Side-chain replacements in a nanobody directed at a DUF3237 family protein

The site on this DUF3237 family protein posed a problem of mixed chemistry. A proline-rich, largely nonpolar stretch near the N-terminus lay beside strands carrying both hydrophobic and charged side chains, so a binder had to cover greasy surface without stranding polar groups away from water.

Target sequence: MKYPCLVPKQLCKADIHVCIEQEGLTEDGGPIPAFEADLKCNYQDTAKTVLTAEGKQVQLSGVAMMPGDICPELPVISGGTVTIFGVERTIYQGNKARNPDGTVNYTELRLI

Starting nanobody sequence: EVQLVESGGGLVQAGGSLRLSCVASGIDSGFLYRAWYRQPPGNERDWVATIIGDSTRYADSVKGRFTVSRDNAKNTLYLQMNSLEPEDTATYYCWDGPDEIWGQGTLVTVSS

The two are predicted to dock like this:
């Protein structure tokens, strides 16, 4: 393996339930599920403020990181929810951190 | 956006030491994990070191010689490089993987 995983499994001790949604709505007006799984993650608390695309400030509750590409059939993680430590959080932003050759090293979910 | 600026590179004799800095700025700065990569002349970028929370990891080629550290108050990532050898000659890059942001790099040249 040319690029070691930067978030190895031994650092991923927190249980997380991930539900990633596609853009759009069902015929009943509900979200379209795209990926759902129970995973282990490295969770980092953050009291960090980020800007939305509209310029509003949002305070993150934390960041969950998981080795590899948790959802390779979804090129973009556009939204959804997680359950971690018994609490449901909204996915503010999902990112796939890439190696120099373009392959995915780990997946990161920024939570509010 | 996050912006990364590396500094501290230069010419050093083999056996010498050098300390690199990477300052992160922007609304998303203060990210909890960072990495150092290096690109030897004519080669691809190779991973050097990672810090996630309090956990550090190193490429085999630099273990025992390089130390990564972070100062969250200054949003600065450091790489202390000791016992430098000519094969350490490379442009060193700071990396914020989730946003796929690299710094401009700082050149380290190790002469024999």
């Amino acid at each position: 393996m040319k690029y070691p995983c930067l978030v190895p499994k031994q650092l991923c001790k927190a249980d997380i339930h991930v539900c990633i949604e596609q853009e759009g709505l069902t015929e009943d007006g509900g979200p379209i599920p795209a990926f759902e799984a129970d995973l282990k993650c490295n969770y980092q608390d953050t009291a960090k403020t980020v800007l939305t695309a509209e310029g509003k400030q949002v305070q993150l509750s934390g960041v969950a990181m998981m080795p590899g590409d948790i959802c390779p059939e979804l090129p973009v993680i556009s939204g959804g929810t997680v359950t971690i430590f018994g609490v449901e959080r909204t996915i503010y932003q999902g990112n796939k951190a890439r190696n120099p050759d373009g392959t995915v090293n780990y997946t990161e979910l920024r939570l509010i | 956006e996050v912006q990364l600026v590396e500094s501290g590179g230069g010419l050093v004799q083999a056996g010498g030491s050098l300390r690199l800095s990477c300052v992160a700025s922007g609304i998303d700065s203060g990210f909890l994990y960072r990495a150092w990569y290096r690109q030897p002349p004519g080669n691809e970028r190779d991973w050097v070191a990672t810090i996630i929370g309090d956990s550090t990891r190193y490429a085999d080629s630099v273990k025992g010689r390089f130390t990564v550290s972070r100062d969250n108050a200054k949003n600065t990532l450091y790489l202390q490089m000791n016992s430098l050898e000519p094969e350490d000659t490379a442009t060193y890059y700071c990396w914020d993987g989730p946003d796929e942001i690299w710094g401009q790099g700082t050149l380290v040249t190790v002469s024999s």

Nothing was measured in the laboratory; all structures and effects on binding were computed. Residues are numbered sequentially along each chain, not by an antibody scheme, and replacements always refer to the binder. Each design was made from, and compared with, the best one so far, called the working design.

The first design combined T50V and S55P in CDR2, where Thr50 had rested against target Leu6 and Ser55 against target Leu11. The variant was predicted to bind more weakly than the starting nanobody and was dropped. It could not be placed reliably on the target, and neither replacement could be singled out as the cause.

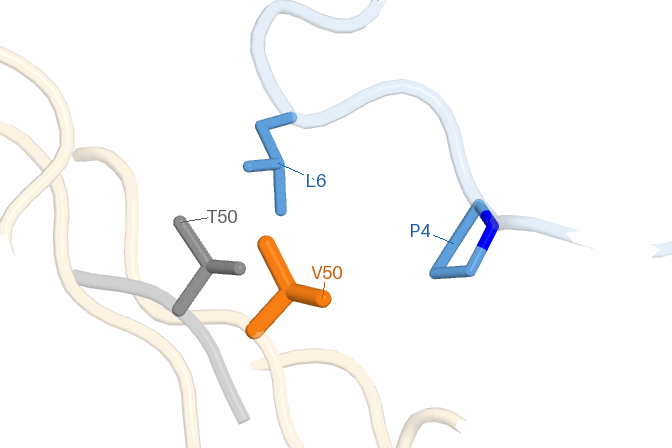
The T50V site, with the old side chain in gray, the new one in orange, and target Pro4 and Leu6 in blue. Only one of the repeated predictions is pictured each time, with dashes for its possible hydrogen bonds; the text counts only contacts that most of the models share.

P98Q replaced a CDR3 proline that had lain against target Asn95, Ala97, Tyr106 and Glu108. In the model, it appeared to leave the nanobody worse at binding. No dependable pose emerged, but glutamine may have lacked the compact shape and backbone restraint of the ring. Proline was kept.

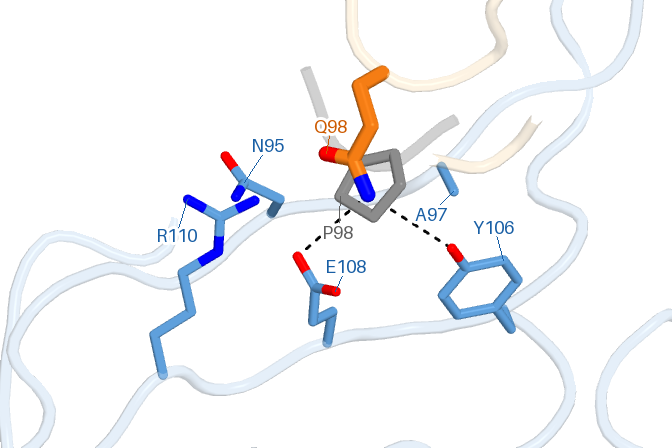
P98Q with target Asn95, Ala97, Tyr106, Glu108 and Arg110.

I52Y altered a CDR2 residue in contact with target Val7 and Met65. Predicted engagement was reduced relative to the working design, and isoleucine stayed. The new contacts were uncertain; a large ring with a polar tip may have fitted this nonpolar patch poorly.

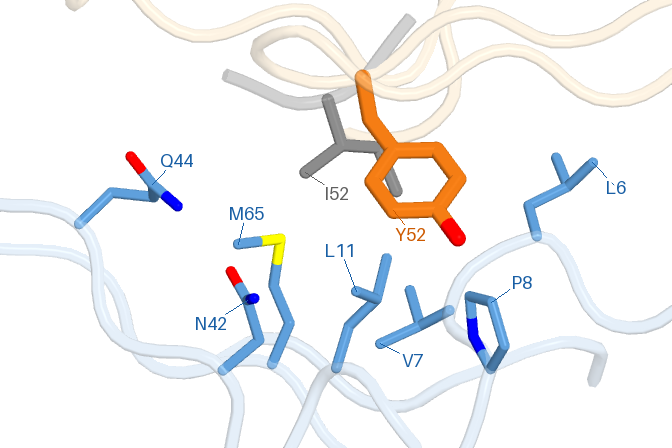
I52Y and nearby target residues, including Val7 and Met65.

D99L replaced the CDR3 aspartate that had formed a salt bridge with target Arg110. This variant was a weaker predicted binder and was set aside. Its position on the target was unresolved, although loss of the charge pair was a plausible cause.

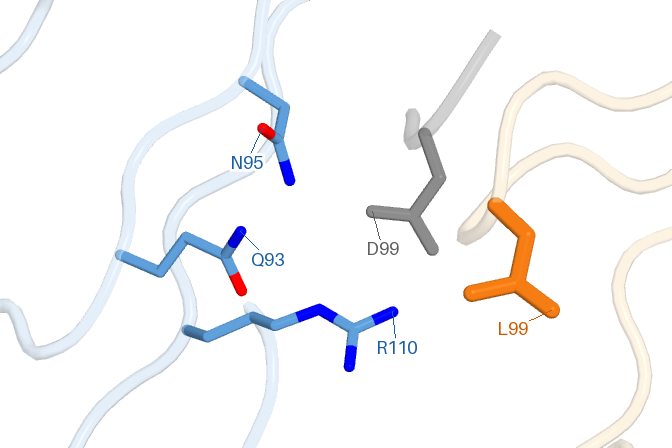
D99L with target Gln93, Asn95 and Arg110.

The next design paired Y33K with D99L. In CDR1, Tyr33 had contacted target Met65, Tyr106 and Glu108, hydrogen bonding to the latter two, while binder Asp99 had paired with target Arg110. Modelled binding worsened, no trustworthy pose was obtained, and neither replacement was kept. Because D99L had been unfavorable alone, the result said little about lysine.

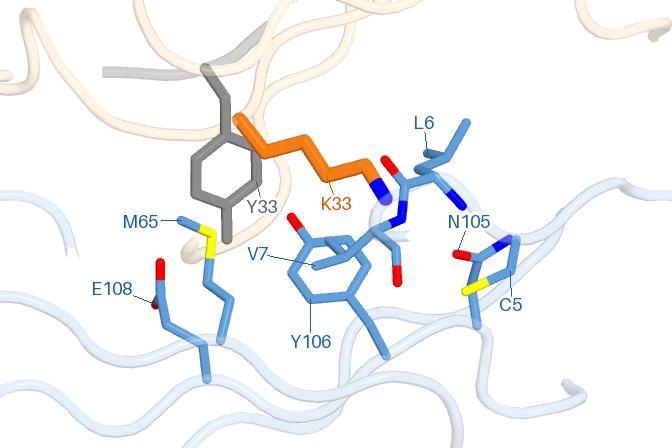
Y33K, laid onto the earlier design's pose, with target residues including Met65, Tyr106 and Glu108.

F31L and E100P were made together. Phe31 in CDR1 had only grazed target Lys48 and Glu108, whereas Glu100 in CDR3 had lain along target Arg98 and formed a salt bridge with it. Predicted engagement was comparable to that of the working design, which was retained. Binder Leu31 had no persistent partner and the new proline scarcely reached target Arg98, suggesting that this salt bridge was dispensable, unless the two replacements offset each other.

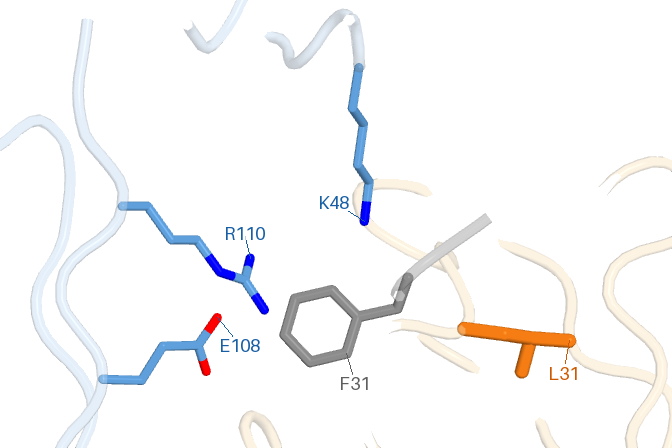
F31L with target Lys48, Glu108 and Arg110.

D99S put a small polar residue in place of the aspartate paired with target Arg110. The variant was predicted to be a weaker binder and was discarded. Its contacts could not be assigned, but with both serine and leucine unfavorable, the missing negative charge was the simplest explanation.

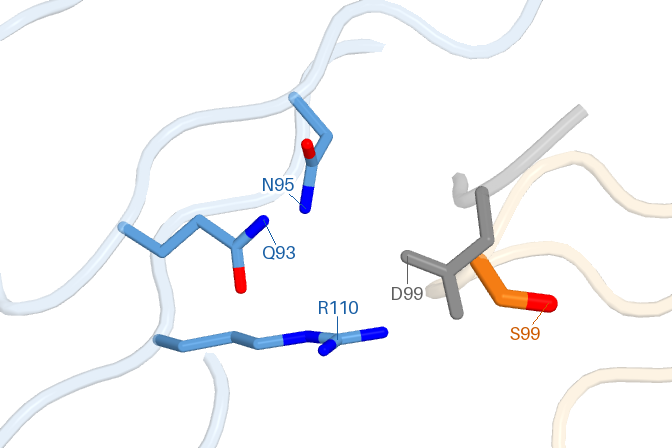
D99S, laid onto the earlier design's pose, with target Gln93, Asn95 and Arg110.

L32I was combined with T50A. Leu32 in CDR1 had brushed target Gln44, Asp45 and Thr46, and binder Thr50 had contacted target Leu6. In the model, the pair appeared to impair binding and was not kept. The pose was uncertain. Both designs lacking Thr50 had fared worse, hinting that it mattered, but neither isolated it.

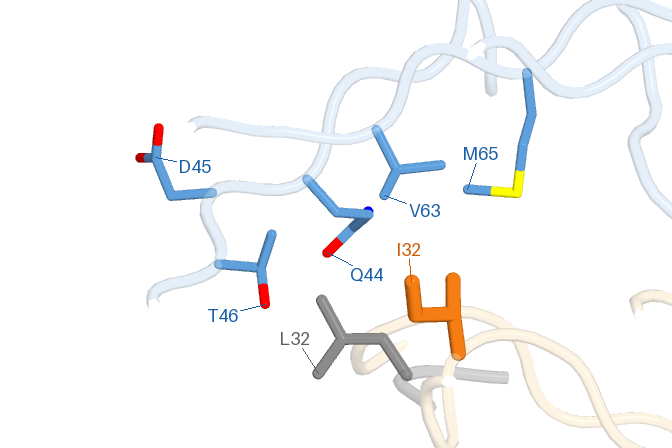
L32I with target Gln44, Asp45, Thr46, Val63 and Met65.

R57S shortened a CDR2 arginine that had hydrogen bonded to the backbone of target Cys5 and leaned on target Pro8. Computed engagement fell, and arginine was retained. No reliable geometry was available, but serine was probably too short to make either contact.

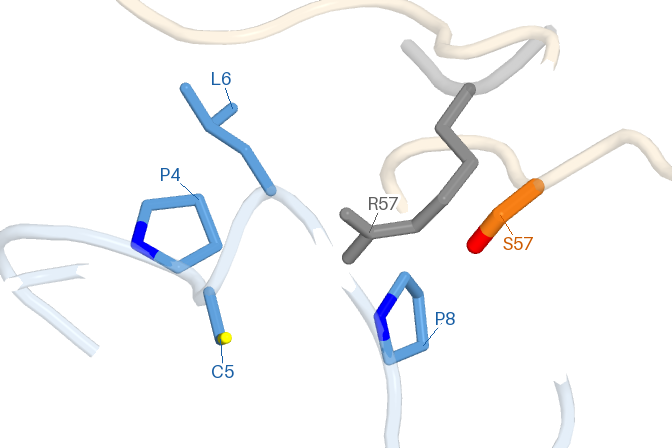
R57S with target Pro4, Cys5, Leu6 and Pro8.

Y33V replaced the CDR1 tyrosine that had touched target Met65 and hydrogen bonded to target Tyr106 and Glu108. The variant was predicted to be a far stronger binder and became the working design. Valine gave up the hydrogen bonds and settled against target Leu6 and Tyr106. The smaller side chain may have let the surfaces seat together better, outweighing polar bonds that had to compete with water.

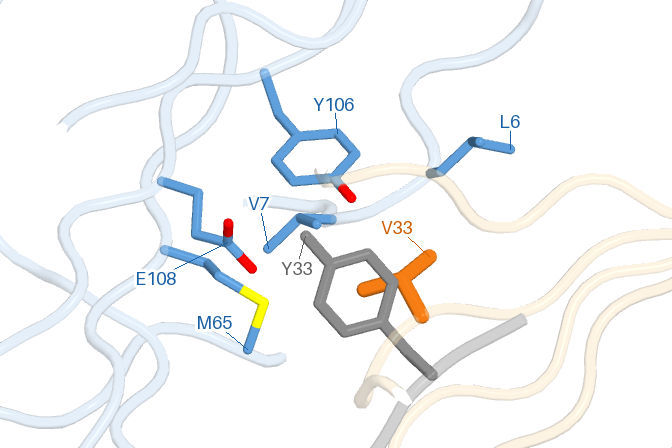
Y33V with target Leu6, Val7, Met65, Tyr106 and Glu108.

E100N changed the CDR3 glutamate, which in the new working design lay against target Arg98 without a salt bridge. In the model, binding appeared no better or worse, and glutamate stayed. Asparagine hydrogen bonded to the backbone of target Lys96 and Arg98 and contacted Ala97 and Arg98. These bonds may only have repaid the cost of removing water from the groups involved.

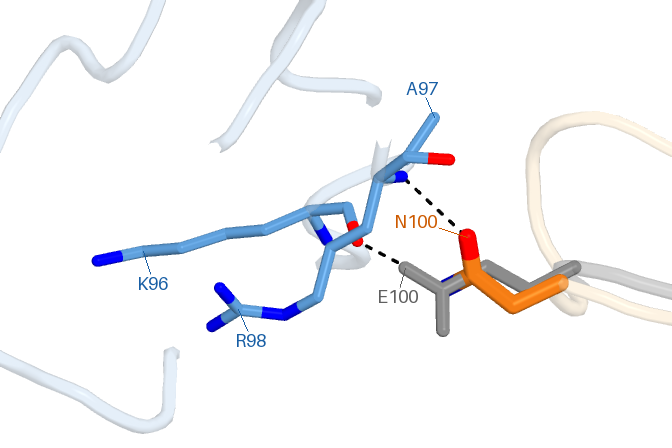
E100N with target Lys96, Ala97 and Arg98.

W95T replaced the CDR3 tryptophan that had spanned target Leu6, Ala97 and Tyr106. Predicted engagement was reduced, and the replacement was rejected. Threonine made no lasting contact, and binder Trp102 also lost its contact with target Pro100. The broad indole probably filled a hydrophobic space that threonine could not, and may have steadied neighboring contacts.

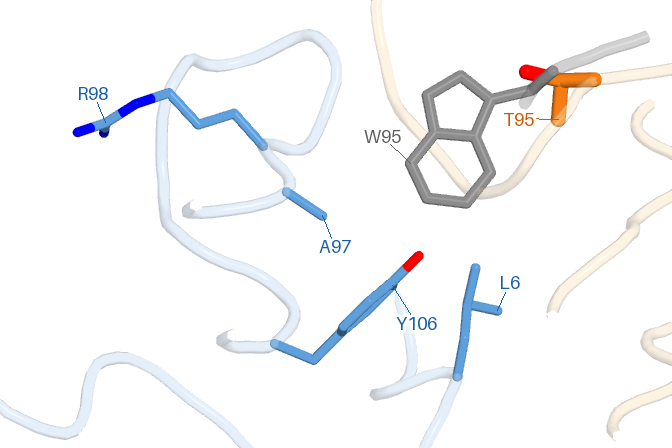
W95T with target Leu6, Ala97, Arg98 and Tyr106.

F31H altered the CDR1 phenylalanine, which by then rested on target Arg110. The variant was essentially no different in predicted binding and was not adopted. Histidine hydrogen bonded to that arginine, while binder Ser55 lost contact with target Leu11, so gain and loss may have balanced.

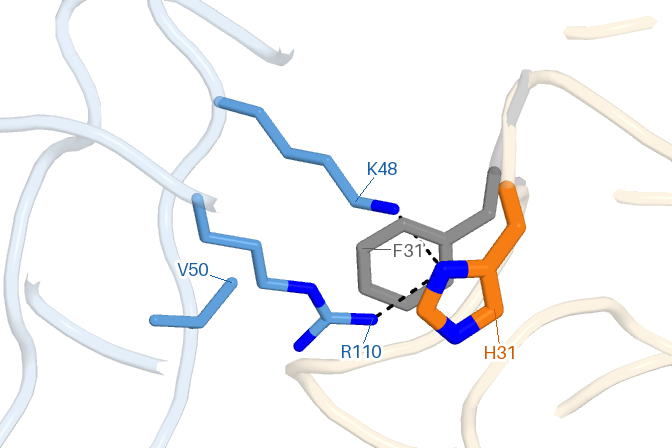
F31H with target Lys48, Val50 and Arg110.

V33S exchanged the valine lying against target Leu6 and Tyr106 for a smaller, polar residue. This appeared to leave modelled binding about the same, and valine remained. Serine only skimmed target Met65, Tyr106 and Glu108, and a backbone hydrogen bond from binder Arg45 to target Tyr3 disappeared. The tolerance suggested that Y33V had helped more by removing tyrosine's bulk than by adding valine's contacts.

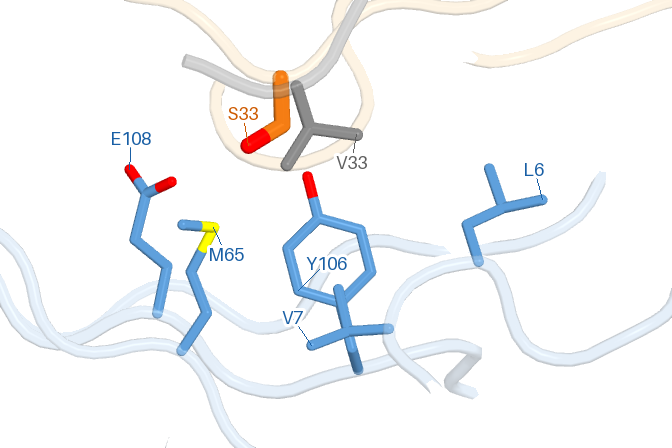
V33S with target Leu6, Val7, Met65, Tyr106 and Glu108.

R57I placed a branched hydrophobic residue where arginine had reached the backbone of target Cys5 and the ring of Pro8. Predicted engagement was greatly reduced, so arginine stayed. Isoleucine preserved the proline contact but lost the hydrogen bond, and the bond between binder Arg45 and target Tyr3 went too. Since V33S had shed the latter without evident cost, arginine's own bond to the target backbone was the likelier key, consistent with R57S.

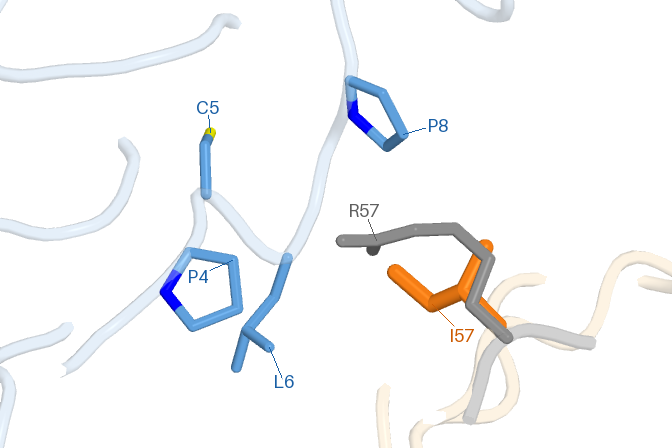
R57I with target Pro4, Cys5, Leu6 and Pro8.

D28A trimmed a CDR1 aspartate that had contacted target Val50. The variant was predicted to bind about as well as the working design and was not carried forward. Alanine made only a glancing contact with target Thr49, implying that the aspartate side chain had contributed little on balance.

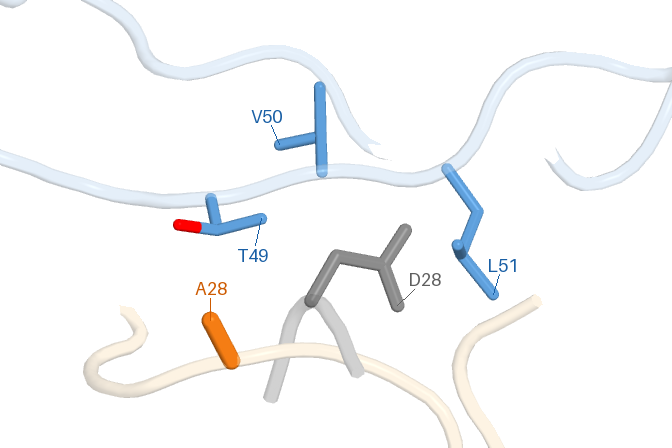
D28A with target Thr49, Val50 and Leu51.

L32P and S55Y were introduced together. Binder Leu32 by then sat against target Gln44, Val63 and Met65, and binder Ser55 against target Leu11. In the model, the pair appeared to improve binding, and both entered the working design. Proline kept the leucine's partners, tyrosine covered target Pro8 as well as Leu11, and binder Ser29 regained a backbone hydrogen bond to target Lys48 seen in the starting complex. Proline may have stiffened CDR1 and tyrosine may have buried more nonpolar surface, but their contributions were not separated.

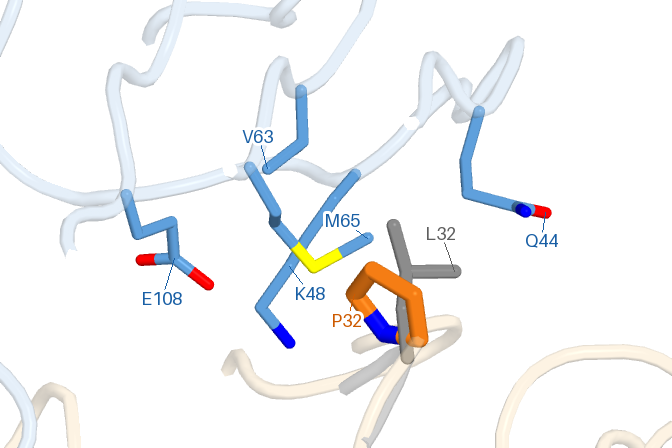
L32P with target Gln44, Lys48, Val63, Met65 and Glu108.

F31G removed the CDR1 ring that then lay against target Lys48 and Arg110. Predicted engagement improved, and the replacement was kept. Glycine itself hardly touched target Lys48, but binder Asp28 gained a backbone hydrogen bond to that residue. As neither histidine nor leucine (tested only in a pair) had helped in earlier backgrounds, glycine's minimal size or backbone freedom may have let the loop lie better along the target strand.

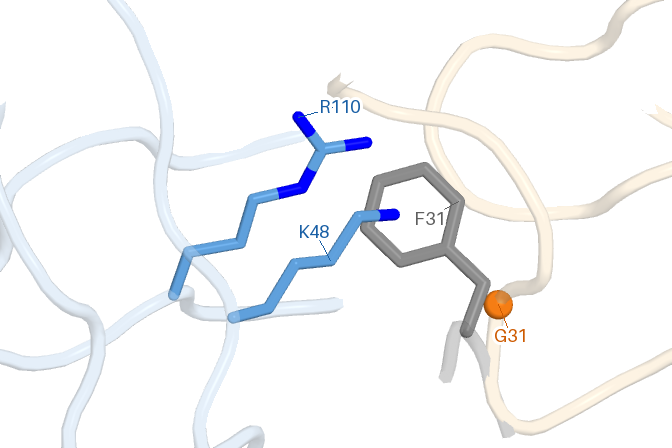
F31G with target Lys48 and Arg110.

The best design overall carried F31G, L32P, Y33V and S55Y. It was predicted to bind far better than the starting nanobody, although its interface was modelled with only moderate confidence.

Final sequence: EVQLVESGGGLVQAGGSLRLSCVASGIDSGGPVRAWYRQPPGNERDWVATIIGDYTRYADSVKGRFTVSRDNAKNTLYLQMNSLEPEDTATYYCWDGPDEIWGQGTLVTVSS

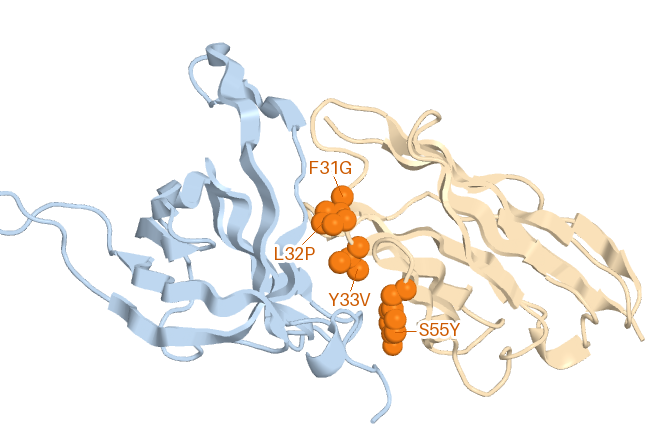
The whole final complex, with the target in pale blue, the binder in pale orange, and side chains that differ from the start as orange spheres.

Taken together, the predictions favored hydrophobic cover around target Leu6 and Tyr106, with a large aromatic residue at binder position 95 and a small one, valine or serine, at 33. They favored two charged anchors on the binder: Asp99, opposite target Arg110, and Arg57, which reached the backbone of target Cys5 in earlier models but was not among the final model's main contacts. In CDR1 they favored glycine at 31, with the nearby backbone bonding to target Lys48, and they favored binder Pro32 and Tyr55 as a pair. Binder Ile52, Pro98 and, less certainly, Thr50 were best retained. Framework residues Tyr37, Glu44 to Trp47 and Trp102 met the target's N-terminal stretch and its Pro100 but were never varied, while binder positions 28 and 100 tolerated the replacements tried. The changes to avoid, on these predictions, were tyrosine at 33 or 52, a small residue at 95, a neutral residue at 99, and loss of the long hydrogen-bond donor at 57.